# Nanobody substitutions against a RelE/StbE family toxin

The target is a type II toxin-antitoxin system mRNA interferase toxin of the RelE/StbE family, from the Patescibacteria group.

Target sequence: MHLRTLTVRLKMSSIKSKRIEFTNLFNKQRDSAPLDVKIAFRDALELFLEHPTHAALRNHTLAGKYAGVHSIDVTADWRALYRKESEQIIFVALGTHAELYG

Starting nanobody, numbered sequentially along the chain: QVQLQESGGGLVQAGGSLRLSCAASGQTSSLRHIGWFRQAPGKEREFVALIYLSFDDTYYADSVQGRFTISRDNAETTVYLQMNSLKPEDTAVYYCAAATYQAGGRVGDFDYWGQGTQVTVSS

Structure prediction before any mutation:
């Protein structure tokens, strides 16, 4: 059972919750990430679903070329990027700070 | 406090199968995930498999992907490791480990460990 199936389950869990979607790029980046980063993202996702503004996530909007994109911390160096839409949250990139912003 | 007890280890011929069990007791309602690690003589403890209790999603080390399956019994906090197509290099002491839900938690630090069960795969 992989995270790709979570979208359906999460949609059914709350009348106010949004669907969680993952782009093909995000899934490729996650599949190629080190195992400890895959697990760290899964932990960050669990926290995000319960407390999206929790301080440990450092959830914030980005500026410039990433306007409208949000960032959460996965590890000290790894970040997950998402877009927030009316009916869904779409994770669009996973990478190190250097890979995403460098 | 959480206590973990492994069972099901033993001697098996290569190509064979074995099922390990990890029974969790105590304050189990706060557990976030339960996993298996193994340690062969002279080697560091290595990750084998992990299951998250919220959605039963699973993660595997590359060396066991496709051969091992982690699952759990929803009625009890018991986690299973089905080990198929066993190889001599799977010989190790297998440890069950569990982590509690923690705000701000990061990489899977495991709070609780069992005492281990020996698995020996003969050629």
């Amino acid at each position: 059972m992989h995270l790709r199936t979570l979208t359906v389950r999460l949609k059914m869990s709350s009348i106010k919750s949004k669907r969680i979607e993952f782009t093909n790029l995000f899934n490729k980046q996650r599949d190629s990430a080190p195992l400890d980063v895959k697990i760290a993202f899964r932990d960050a996702l669990e926290l995000f679903l319960e407390h999206p503004t929790h301080a440990a996530l450092r959830n914030h909007t980005l500026a410039g070329k990433y306007a409208g994109v949000h960032s959460i911390d996965v590890t000290a160096d790894w970040r997950a990027l998402y877009r927030k839409e009316s009916e869904q949250i779409i994770f669009v990139a996973l990478g190190t700070h250097a890979e995403l912003y460098g | 406090q959480v206590q973990l007890q492994e069972s099901g280890g033993g001697l098996v011929q290569a190509g064979g199968s074995l099922r390990l069990s990890c029974a969790a007791s105590g304050q189990t309602s706060s557990l976030r995930h339960i996993g298996w690690f193994r340690q062969a003589p002279g080697k560091e403890r290595e990750f084998v498999a992990l299951i998250y209790l919220s959605f039963d999603d699973t993660y595997y080390a590359d060396s066991v992907q496709g051969r091992f399956t982690i699952s759990r019994d929803n009625a009890e906090t018991t986690v299973y490791l089905q080990m198929n197509s066993l190889k001599p290099e799977d010989t190790a002491v297998y440890y069950c480990a569990a982590a509690t839900y923690q705000a701000g938690g990061r990489v899977g630090d495991f709070d609780y460990w069992g005492q281990g069960t020996q698995v020996t795969v003969s050629s």

Every structure and outcome here is computed, and none has been measured in an experiment.

## CDR2 and CDR3 at the interface

The first candidate is p.Tyr52Ile/p.Phe55Leu, in CDR2. The binder's Tyr52 lies against target Arg42 and Asp43 and hydrogen-bonds to Asp43 and the Ile39 backbone, while its Phe55 touches target Leu10. The pair is predicted to bind far more weakly than the starting design, with no reliable pose. Losing the hydroxyl or either ring could be responsible.

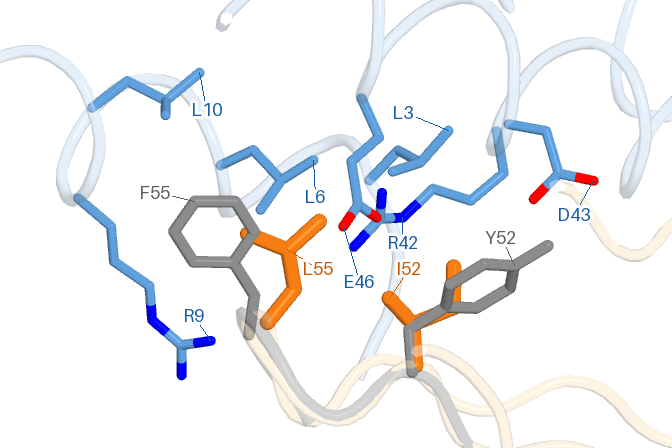
Substitutions p.Tyr52Ile/p.Phe55Leu near target Leu10, Arg42 and Asp43, with old side chains gray, new ones orange and target residues blue. Only one of the repeated predictions is pictured each time, with dashes for its possible hydrogen bonds; the description keeps to bonds found in a majority of the models.

Next comes p.Gln102Arg/p.Ala103Val, in CDR3, where Gln102 has no consistent contact and Ala103 only grazes target His54. This candidate outperforms the start in silico and becomes the best design so far. Val103 reaches target Ala56, Arg102 finds no steady partner, and Tyr52 loses its bond to the target backbone. Extra nonpolar contact or a charge suited to the target's acidic patch may help, but neither substitution is tested alone.

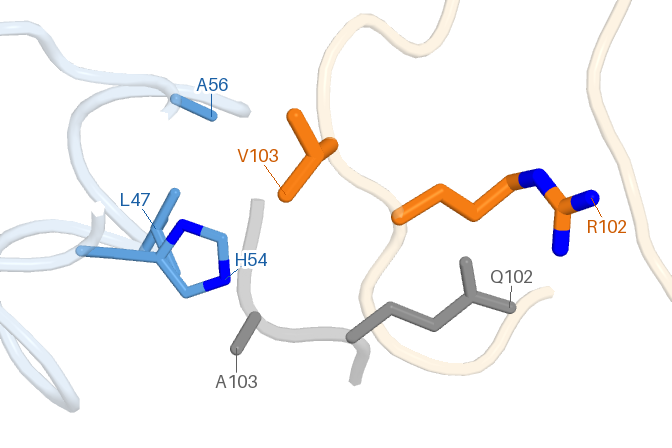
Substitutions p.Gln102Arg/p.Ala103Val with target Leu47, His54 and Ala56.

In p.Tyr52Trp/p.Asp57Tyr, the binder's Tyr52 starts out against target Arg42 and Asp43, and its Asp57 forms a salt bridge with Arg42 and touches Met1 and Leu3. Predicted binding is much worse, and the model cannot place the nanobody reliably. Crowding or the missing charge pair could explain it.

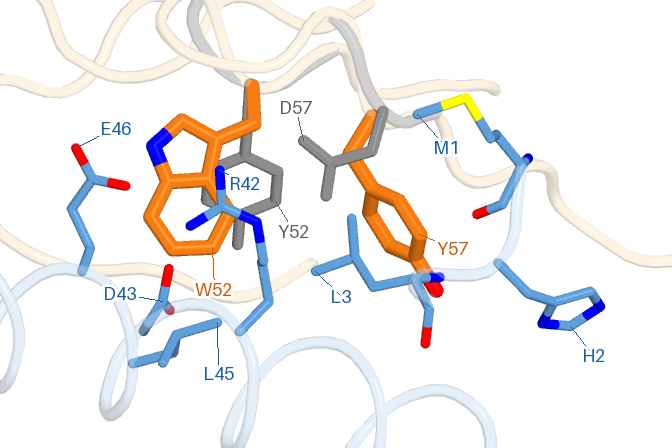
Substitutions p.Tyr52Trp/p.Asp57Tyr near target Leu3, Arg42 and Asp43.

## Around target Glu46 and its neighbours

With p.Ser54Arg, the binder replaces a serine that hydrogen-bonds to target Arg42 and Glu46. It is predicted to bind more tightly, so Arg54 is carried forward. The arginine lies along target Glu46 and Leu49 and forms salt bridges with Glu46 and Glu50, while binder Tyr101 gains contact with target His51 and His54. A long, positive side chain probably suits these glutamates, which sit one helical turn apart.

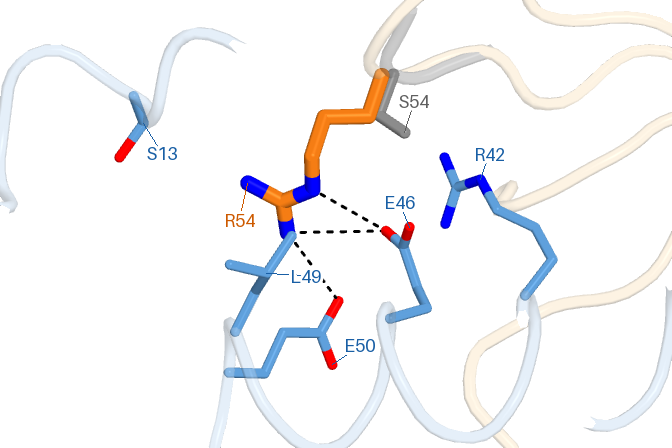
Substitution p.Ser54Arg with target Arg42, Glu46, Leu49 and Glu50.

The binder's Tyr101 now rests on target Leu47 and His51 and hydrogen-bonds to His54. Removing its hydroxyl with p.Tyr101Phe leaves predicted binding about the same, and the change is not kept. Phe101 retains only the Leu47 contact, suggesting that the histidine contacts add little.

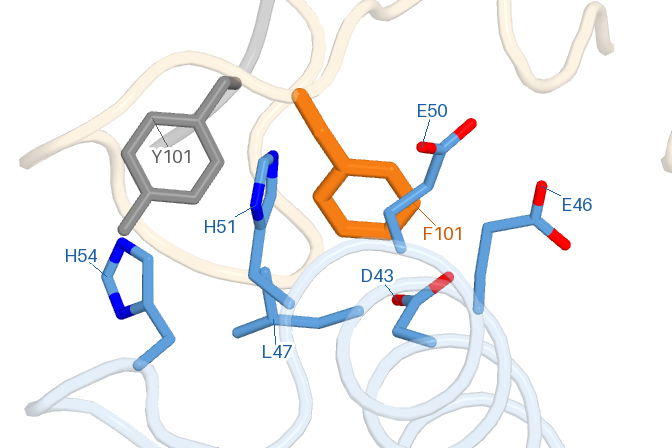
Substitution p.Tyr101Phe with target Leu47, His51 and His54.

Candidate p.Tyr52Asp replaces the ring that lies on target Arg42 and Asp43 and hydrogen-bonds to the latter. It underperforms badly in silico, yielding no dependable pose. Aspartate likely sacrifices the packing while bringing negative charge close to target Asp43.

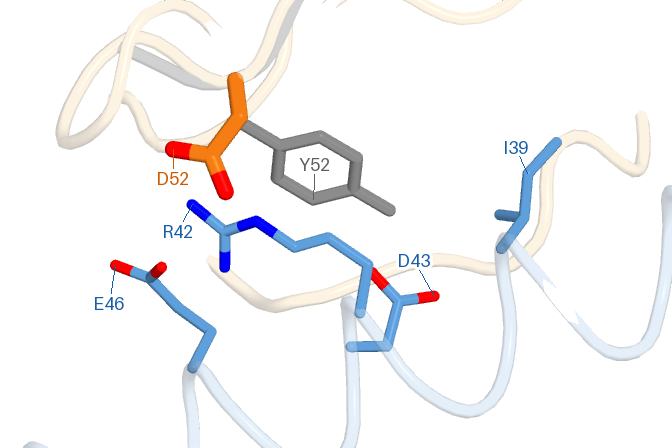
Substitution p.Tyr52Asp near target Ile39, Arg42 and Asp43.

At binder position 54, p.Arg54Leu exchanges the arginine that touches target Leu49 and pairs with Glu46 and Glu50. This is predicted to bind far worse, and no convincing complex emerges. Since serine was workable here, the problem may be a nonpolar group facing charged residues, as well as the lost salt bridges.

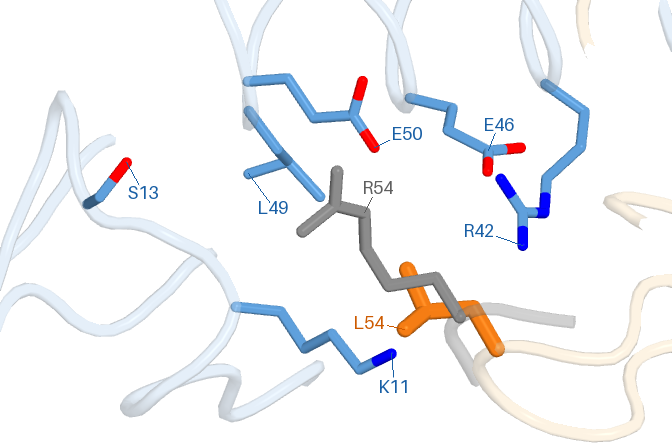
Substitution p.Arg54Leu near target Glu46, Leu49 and Glu50.

The combination p.Arg32Phe/p.Tyr101Lys alters CDR1's Arg32, which leans on target Glu46, and CDR3's Tyr101, which meets target Leu47, His51 and His54. Much weaker binding is predicted, with the pose left uncertain. Removing a positive charge beside Glu46 or placing one against Leu47 could each be costly.

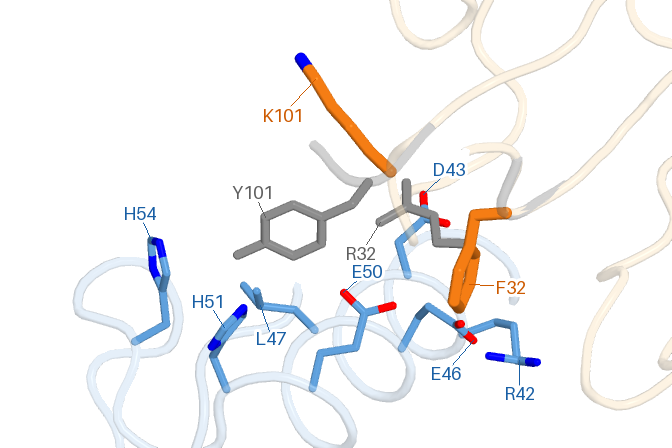
Substitutions p.Arg32Phe/p.Tyr101Lys near target Glu46, Leu47 and His51.

## Along CDR3

In p.Tyr101Phe/p.Gly108Glu, the same tyrosine by target Leu47 and the histidines changes along with binder Gly108, which has no regular partner. The candidate falls far behind the best design so far in silico and lacks a trustworthy pose. Phe101 alone was neutral, which points to Glu108. The loop may need glycine's flexibility, or the acidic target surface may repel glutamate.

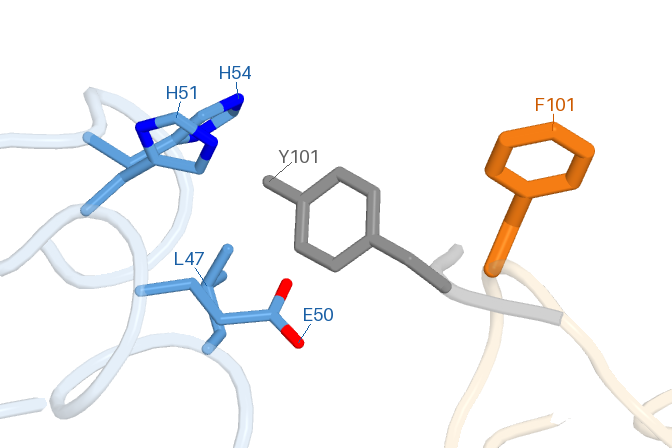
The p.Tyr101Phe substitution near target Leu47, His51 and His54.

Binder Val107 also lacks a steady contact, and the next candidate is p.Val107Arg. Predicted binding is essentially unchanged, so valine stays. Arg107 touches target Asp43 and hydrogen-bonds to the backbone of Asp73 and Val74, while Tyr101 loses its bond to target His54. The new contacts may only repay the cost of immobilizing a flexible side chain.

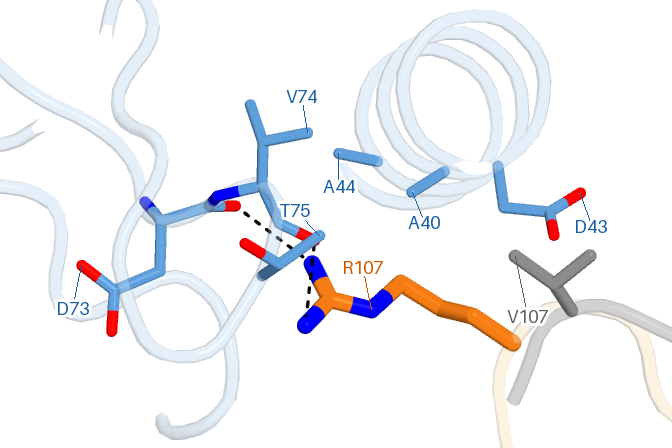
Substitution p.Val107Arg with target Asp43, Asp73 and Val74.

Candidate p.Tyr101Phe/p.Val107Arg changes both the tyrosine on target Leu47, His51 and His54 and the unengaged valine. It performs about as well as the best design so far in silico and is not adopted. Phe101 meets target Leu47, Glu50 and His51, Arg107 meets Asp43 and Val74 and bonds to the Val74 backbone, and the binder's Gly108 backbone bonds to Asp43. Additional contacts evidently need not improve the prediction.

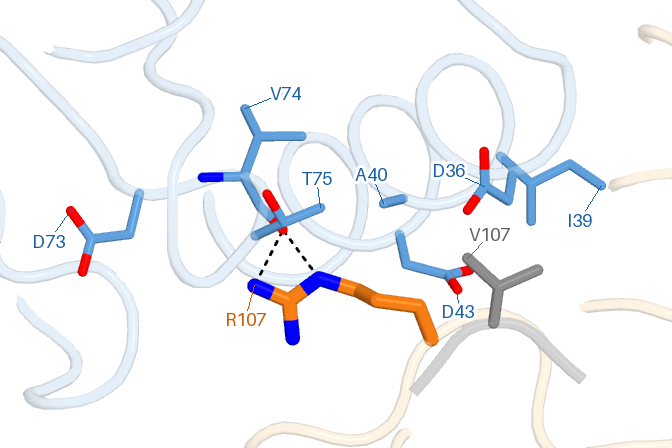
The p.Val107Arg substitution with target Asp43, Val74 and Thr75.

## Target Leu47, Leu49 and the surrounding helix

Now p.Phe55Leu appears alone, replacing the binder ring that sits against target Leu10 and Leu49. It is predicted to bind far more weakly, and the model settles on no credible pose. Leucine is also hydrophobic, so the ring's reach or flat shape probably matters. This substitution could have been enough to undermine the first candidate.

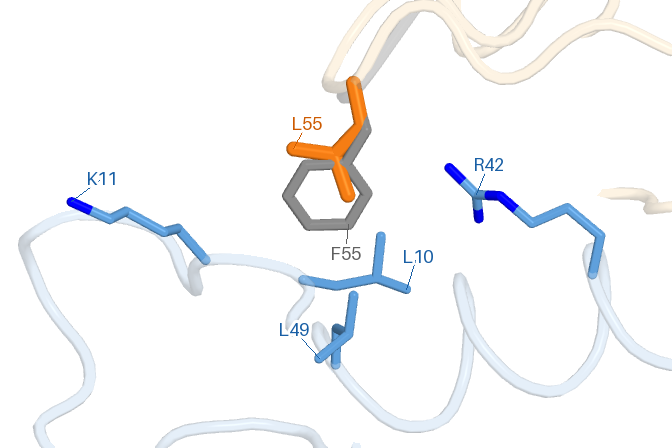
Substitution p.Phe55Leu near target Leu10 and Leu49.

Back in CDR3, p.Tyr101Leu removes the ring that contacts target Leu47, His51 and His54. The result is predicted to bind better and becomes the best design so far. Leu101 fits against target Glu46, Leu47 and Glu50, binder Arg102 now touches target Asp43, and Tyr52 regains its bond to the Ile39 backbone. A branched, smaller side chain may let the binder sit closer to the helix than either tyrosine or phenylalanine does.

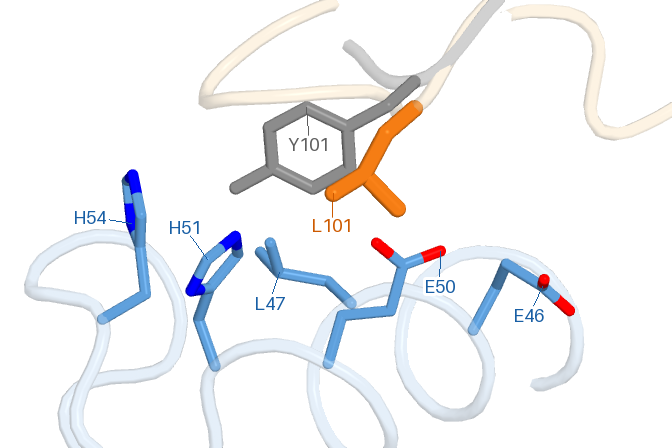
Substitution p.Tyr101Leu with target Glu46, Leu47 and Glu50.

On that background, p.Arg54Val replaces the arginine that spans target Glu46, Leu49 and Glu50. It underperforms by a wide margin in silico. Val54 only brushes target Arg42 and Glu46, and binder Phe55 loses contact with target Leu49. Like leucine, valine offers neither arginine's salt bridges nor serine's hydrogen bonds, which likely explains the drop.

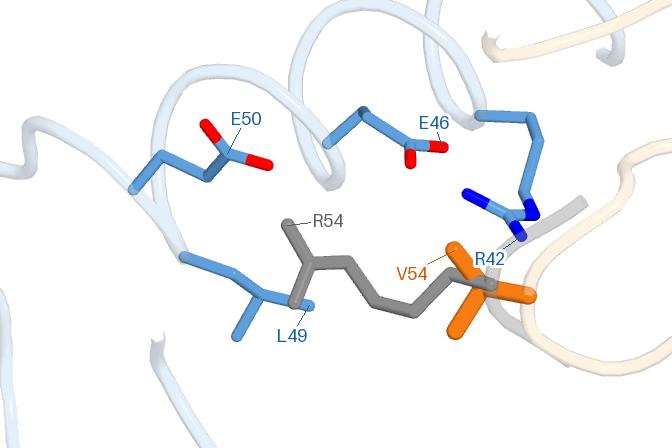
Substitution p.Arg54Val with target Arg42, Glu46 and Glu50.

## Target Ile39 to Asp43, and His54

With p.Tyr52Thr, the binder swaps the tyrosine that covers target Arg42 and Asp43 and bonds to Asp43 and the Ile39 backbone. Predicted binding is far weaker, without a well-defined pose. Threonine has a hydroxyl but is probably too short to deliver it to the same place or replace the ring's packing.

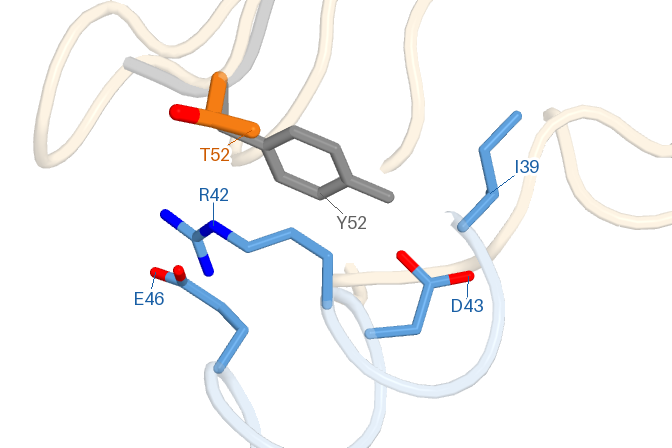
Substitution p.Tyr52Thr near target Ile39, Arg42 and Asp43.

Candidate p.Tyr52Asp/p.Val103Tyr changes that same tyrosine at target Ile39, Arg42 and Asp43, together with binder Val103, which rests on target His54. It is predicted to bind much worse, again with no reliable placement. Asp52 alone was already very costly in an earlier design, so little can be concluded about Tyr103.

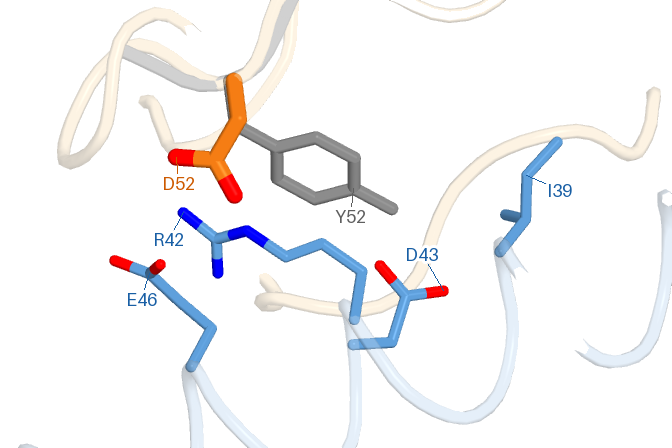
The p.Tyr52Asp substitution near target Ile39, Arg42 and Asp43.

## What the target wants from a binder

The best design overall carries p.Ser54Arg/p.Tyr101Leu/p.Gln102Arg/p.Ala103Val. It is predicted to bind far more tightly than the start, and its interface is modelled with confidence.

Final sequence: QVQLQESGGGLVQAGGSLRLSCAASGQTSSLRHIGWFRQAPGKEREFVALIYLRFDDTYYADSVQGRFTISRDNAETTVYLQMNSLKPEDTAVYYCAAATLRVGGRVGDFDYWGQGTQVTVSS

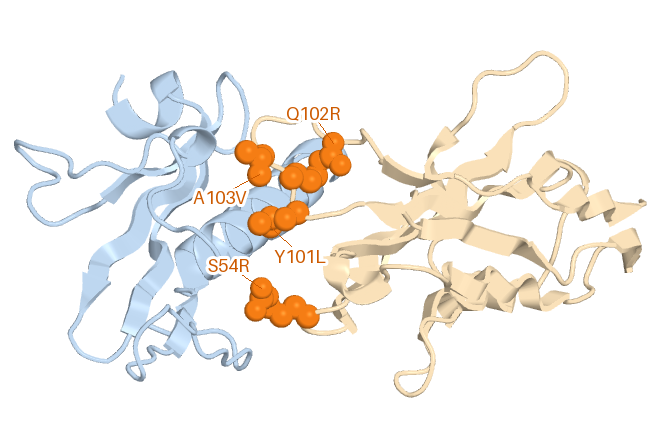
The final complex, with the target pale blue, the binder pale orange and side chains that differ from the start as orange spheres.

The predictions favor a binder that follows the target helix from Leu35 to Glu50 and matches its mix of charged and nonpolar residues. In CDR2, they favor Tyr52, whose ring and hydroxyl serve target Ile39, Arg42 and Asp43, and Phe55, which ends up against target Val8 and Leu49. They also favor a long, positive side chain at binder position 54 for target Glu46 and Glu50, and leucine over an aromatic at 101, beside target Leu47. Binder Arg102 and Val103, by target Asp43 and His54, are supported only as a pair.

Other contacts are present in the model but not tested individually. Binder Arg32 pairs with target Glu50 and Asp57 with target Arg42, while the binder's Phe47, Leu50 and Tyr59 surround target Ile39. Binder Val107 also touches Ile39 in the final model, though arginine there made little difference earlier.

The predictions argue against short replacements for binder Tyr52, leucine at 55, nonpolar residues at 54 and, by inference, glutamate at 108.